Editing a nanobody against a DUF2007 domain-containing protein

The target was a DUF2007 domain-containing protein from Verrucomicrobiota.

Target sequence: MKLFYTGPAVNAEMLLMMLEKHGIVGTQEFVDPSLPDDGDLNRETKVLVPEKEYERAHQLFYGEKEGEL

Starting nanobody, numbered sequentially along its chain: EVQLVESGGGLVQPGGSLTLSCAASGSLFRGSSMAWYRQAPGKKRELVAGIFIGIGTAYMDSVKGRFTISRDNAKNSVYLQMNSLRAEDTAVYYCAANTFRRDEPFAYWGQGTLVTVSS

All structures and effects on binding described here were computed, and none was tested by experiment.

Variant 1. The starting nanobody received F52M and I53R in CDR2 and T99S and P105S in CDR3, and the result ranked better. The start could not be placed reliably on the target, whereas this variant had a defined interface. The binder's flexible Met52 lay against the target's hydrophobic Met14, Met18 and Phe61, while Arg53 only grazed target Glu68 and Leu69. In CDR3, the Ser99 backbone hydrogen-bonded to target Asn11, and Ser105 to target Tyr5. No single edit could be credited, and all four entered the parent sequence, the best design so far.

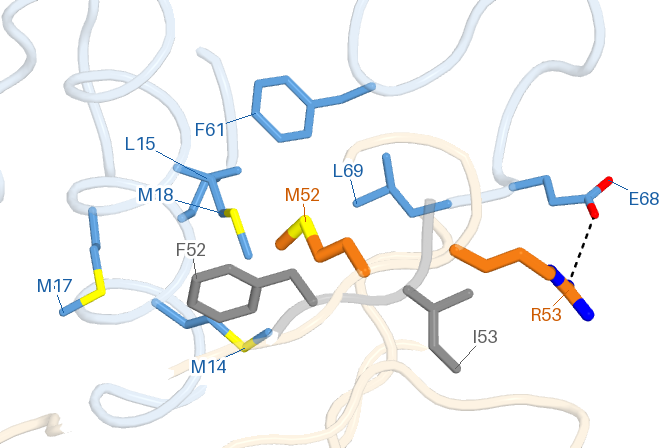
F52M and I53R near target Met14, Met18, Phe61, Glu68 and Leu69, with old side chains in gray, new ones in orange and target residues in blue. The close-ups each come from a single predicted structure, whose polar contacts are dashed; the text follows the consensus of the predictions, so the two can differ.

Variant 2. Together, M52I, A58Q, N98S and A107N were predicted to be strongly deleterious. In the parent sequence, Met52 and Ala58 covered the target's Met14, Met17 and Met18 between them, and Asn98 hydrogen-bonded to target Asn11. Branching at 52, added length at 58 or a shorter reach at 98 may have spoiled that fit, but the variant gave no dependable complex in which to check.

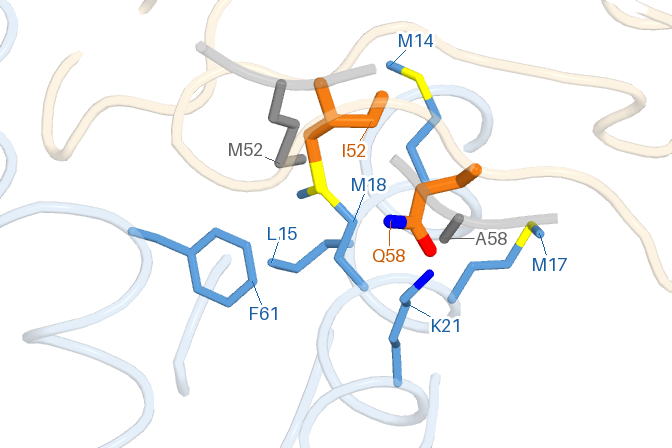
M52I and A58Q beside target Met14, Met17, Met18, Lys21 and Phe61.

Variant 3. The combination of M52V, A58W, R102F and S105A ranked worse than the parent sequence, and its placement on the target was uncertain. Alanine lacks the hydroxyl through which binder Ser105 had bonded to target Tyr5, and phenylalanine cannot reproduce the hydrogen bond from binder Arg102 to the target's Phe4 backbone. Those losses were plausible causes, as were the size changes at 52 and 58.

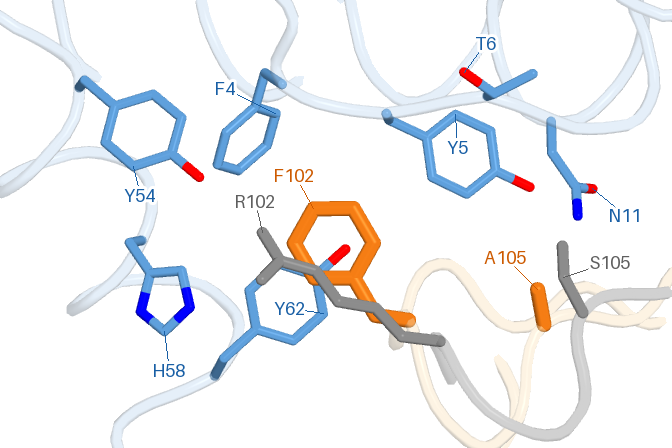
R102F and S105A with target Phe4, Tyr5, Asn11 and Tyr62.

Variant 4. S33G with S99V was predicted to be neutral, so the parent sequence stayed. Removing the side chain at CDR1 position 33 loosened its contact with target Met14. Binder Val99 kept the hydrogen bond to target Asn11, which came from the backbone and needed no serine hydroxyl. New packing of binder Ala107 and Trp109 on target Val10 may have offset the loss of hydrogen bonds to target Phe4 and Tyr62.

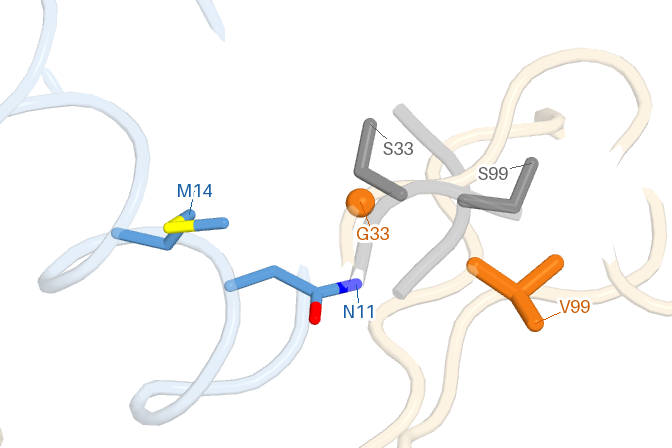
S99V and S33G alongside target Asn11 and Met14.

Variant 5. A set of I55V, N98M, S99Y and R101S ranked about level with the parent sequence and was not kept. Binder position 55 shifted its contact from target Phe61 to Met18. At 98, methionine traded a hydrogen bond to target Asn11 for packing across Val10, Asn11 and Met14. Binder Tyr99 retained the backbone bond, and position 101 had no lasting contact in either form. Gains and losses elsewhere appeared to cancel.

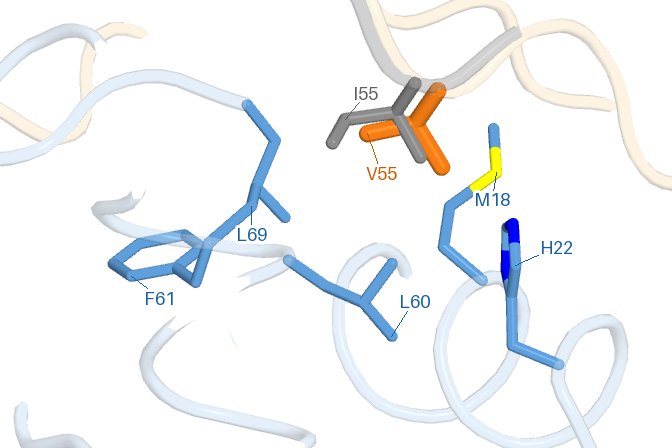
I55V among target Met18, His22, Leu60, Phe61 and Leu69.

Variant 6. Two alanines became aromatic in A35Y and A58F, a pair computed to be unfavorable. Binder Ala35 had rested on target Met14, and Ala58 on target Met17, Met18 and Lys21. Where a methyl group already reaches the target, a ring may have little room. Crowding remained an inference, because no trustworthy bound arrangement emerged.

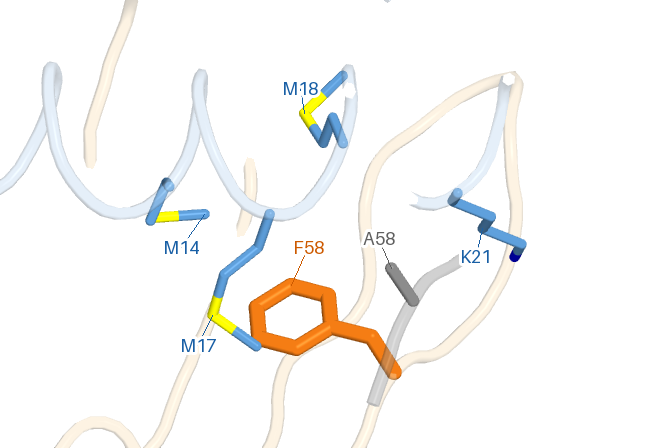
A58F next to target Met14, Met17, Met18 and Lys21.

Variant 7. With G50W and R101S, the design ranked far worse and no longer had a well-defined position on the target. Binder Gly50, in CDR2, had sat just within reach of target Met14 and Met18, where tryptophan would need considerable space. It was the likelier cause, since Arg101 made no persistent contact and R101S had been tolerated in variant 5.

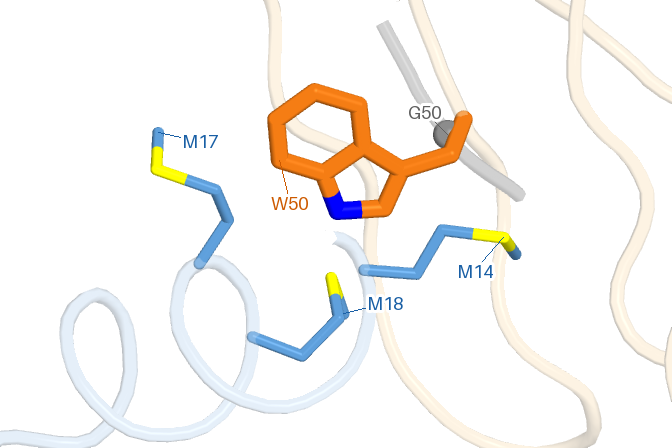
G50W with target Met14, Met17 and Met18.

Variant 8. The CDR3 edits R102S and F106W were predicted to be neutral and were not carried forward. Serine at 102 gave up the arginine's hydrogen bond to the target's Phe4 backbone and most of its contact with target Tyr62. Binder Trp106 preserved a backbone bond to target Asn11. The arginine's contacts thus seemed dispensable, unless the larger ring compensated.

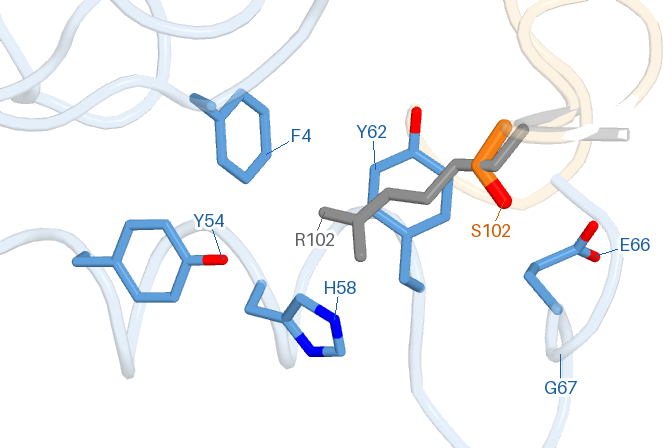
R102S near target Phe4, Tyr54, His58 and Tyr62.

Variant 9. S99Y, F100H, R102K and A107L, all in CDR3, were computed to be highly unfavorable. Binder Phe100 had nestled among target Tyr5, Asn11, Met14 and Leu15, a largely hydrophobic site that may suit the smaller, more polar histidine poorly. With four edits and no reliable model of the new complex, the cause could not be isolated.

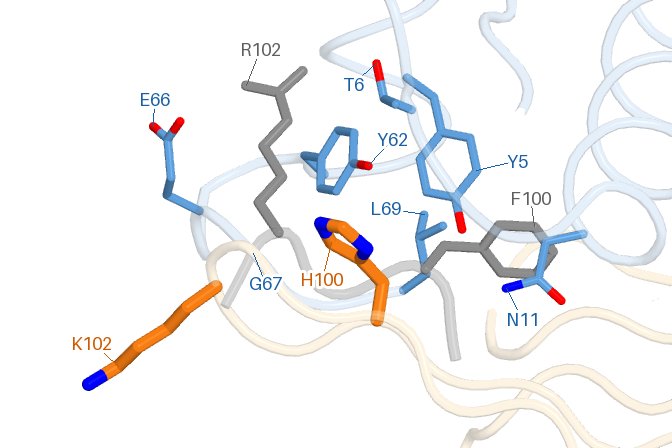
F100H and R102K, overlaid on the parent sequence's pose, with target Tyr5, Asn11, Tyr62 and Leu69.

Variant 10. Combining T57D, A58F, Y59W and F100L gave a design that ranked worse. Binder Asp57 lost the backbone hydrogen bond that threonine had made to target Lys21, and Phe58 contacted target Met14 in place of Lys21. Binder Leu100 gained packing and a backbone bond with target Leu69, but both it and Ala35 lost contact with target Met14. The new contacts apparently did not make up for the old.

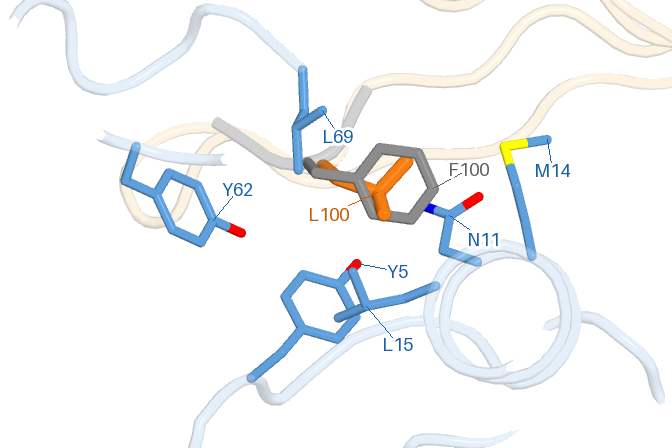
F100L amid target Tyr5, Asn11, Met14, Leu15, Tyr62 and Leu69.

Variant 11. L28T, I55V, N98I and F100Y were predicted to be beneficial and joined the parent sequence. Binder Tyr100 kept a ring against target Tyr5, Asn11 and Met14, and added hydrogen bonds to the target backbone at Asn11 and Leu15. A tyrosine hydroxyl can pay its way in a hydrophobic site when it finds such partners. Binder Ile98 exchanged a hydrogen bond for packing across target Val10, Asn11 and Met14, Val55 touched target Met18 and Phe61, and Thr28 made no steady contact. The similar changes at 55 and 98 in variant 5 had brought no net gain, which pointed toward Tyr100 without isolating it.

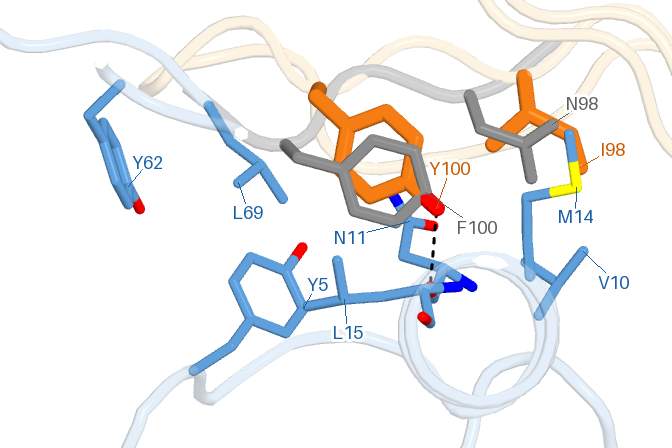
F100Y and N98I with target Tyr5, Val10, Asn11, Met14 and Leu15.

Variant 12. A58D and S105G ranked worse than the new parent sequence. Binder Asp58 still lay against target Met17, Met18 and Lys21 but formed no salt bridge, so it may have paid the cost of placing a charge beside methionines. Binder Gly105 lost the hydrogen bond to target Tyr5 and most of the contact with target Pro8. Either edit could have been responsible.

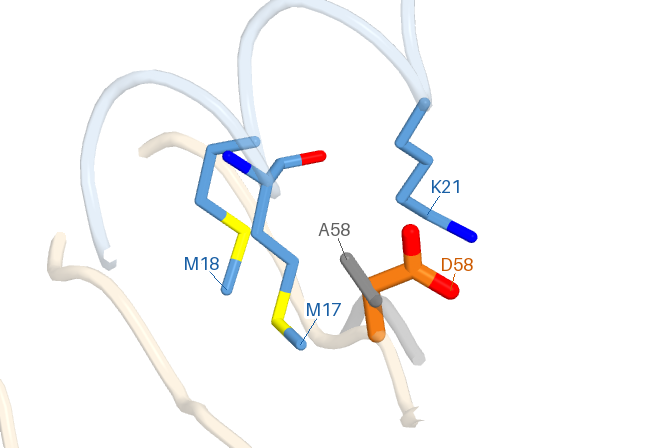
A58D beside target Met17, Met18 and Lys21.

Variant 13. Two glycines were introduced by S33G and T57G, and the design ranked far better, becoming the parent sequence. Binder position 33 brushed target Met14 both before and after, but the CDR2 contacts were rearranged. The backbone hydrogen bond to target Lys21 passed from binder position 57 to Val55, and Arg53 formed a salt bridge with target Glu66, while Met52 and Val55 lost their packing on target Phe61. Glycine allows backbone angles that threonine resists and may have let the loop resettle, although T57G was never tried alone.

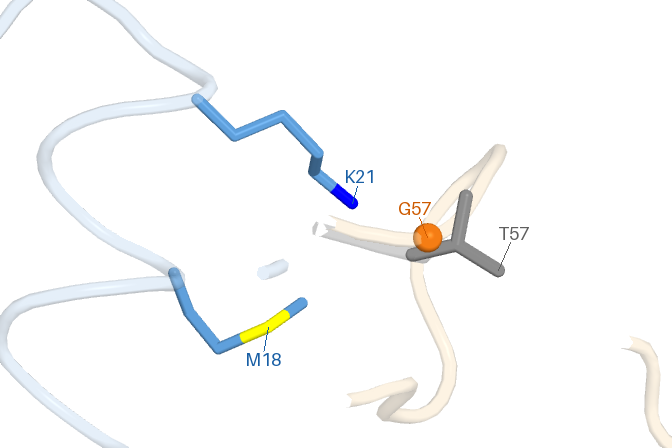
T57G near target Met18 and Lys21.

Variant 14. Replacing two arginines through R30I and R102G was predicted to be strongly deleterious. Neither position had a steady target contact in this parent sequence or in the variant, so direct contacts did not explain the result. Elsewhere, binder Arg53 lost its salt bridge to target Glu66, and Val55 its bond to target Lys21. An indirect effect on loop shape or overall charge was possible.

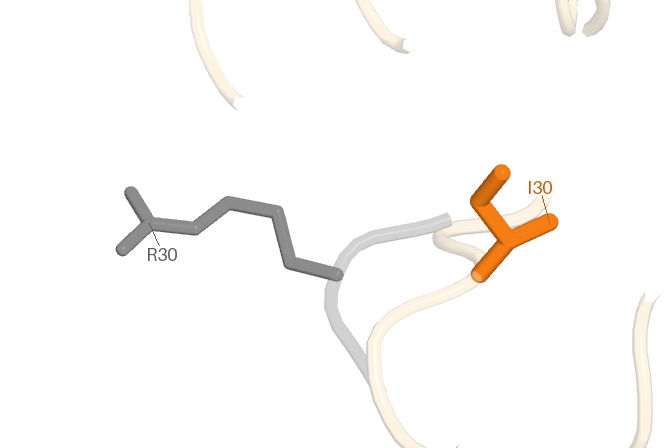
R30I, with the previous binder superimposed on the new pose and no target residue near enough to draw.

Variant 15. The aromatic swaps Y59F and F106Y left the ranking essentially unchanged and were not retained. Binder position 59 only skimmed target Met17, with or without its hydroxyl. Tyr106 packed against target Pro8 and Asn11, and binder Lys64 gained a salt bridge to target Glu20, while Arg53 lost packing on target Glu66. Added contacts did not guarantee a better prediction.

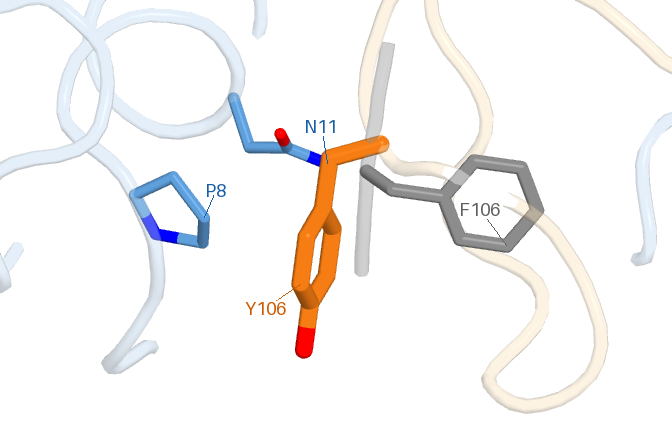
F106Y alongside target Pro8 and Asn11.

Variant 16. F29I and S99V were computed to be favorable, and both were kept. Binder position 29 had no persistent target contact, and Val99 made the same backbone bond to target Asn11 as serine had. Elsewhere, binder Phe106 gained a backbone bond to that asparagine, and Arg53 switched its salt bridge from target Glu66 to Glu68. Valine favors an extended backbone and might have steadied CDR3. However, S99V had been part of the neutral variant 4, so the gain may have depended on the surrounding sequence or on F29I.

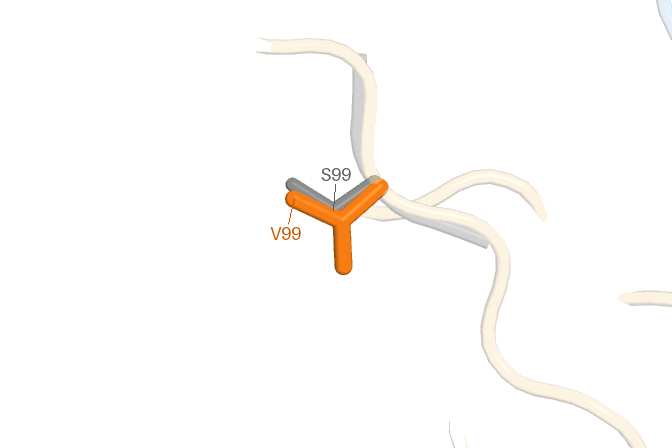
S99V, with no target residue close enough to be shown.

Variant 16 was the best design overall, ranking far better than the start with a confidently predicted interface. It carried L28T, F29I, S33G, F52M, I53R, I55V, T57G, N98I, T99V (by way of serine), F100Y and P105S.

Final sequence: EVQLVESGGGLVQPGGSLTLSCAASGSTIRGSGMAWYRQAPGKKRELVAGIMRGVGGAYMDSVKGRFTISRDNAKNSVYLQMNSLRAEDTAVYYCAAIVYRRDESFAYWGQGTLVTVSS

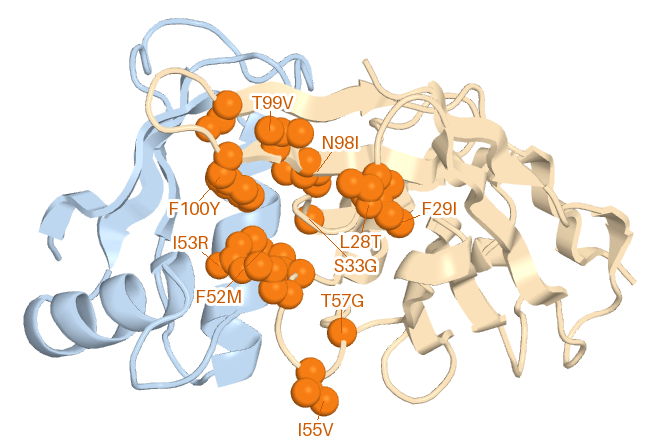
The whole final complex, with the target in pale blue, the binder in pale orange and side chains that differ from the start as orange spheres.

The predictions favored a binder that covered the target's helical surface at Val10, Met14, Leu15, Met17 and Met18 with nonpolar side chains while supplying hydrogen bonds to Asn11. In CDR3, that meant hydrophobic Ile98, a ring with a hydroxyl at Tyr100, small polar Ser105 facing target Tyr5, and backbone bonds from 99 and 106 to target Asn11. In CDR2, they favored flexible Met52 on the methionines, positive Arg53 near the target's acidic tail, small Ala58, and a glycine-rich loop offering its backbone to target Lys21. The unedited framework also took part: binder Tyr37 and Trp109 packed on target Val10 and Leu41, Leu47 lay on target Glu13 and Met17, and Lys44 paired with target Asp37.

The predictions disfavored variants with bulky rings at binder positions 35 or 50, larger or charged residues at 58, branched residues at 52, histidine or leucine at 100, no hydroxyl at 105, or the joint loss of Arg30 and Arg102. Because every variant combined edits, these preferences were better supported as combinations than as rules for single positions.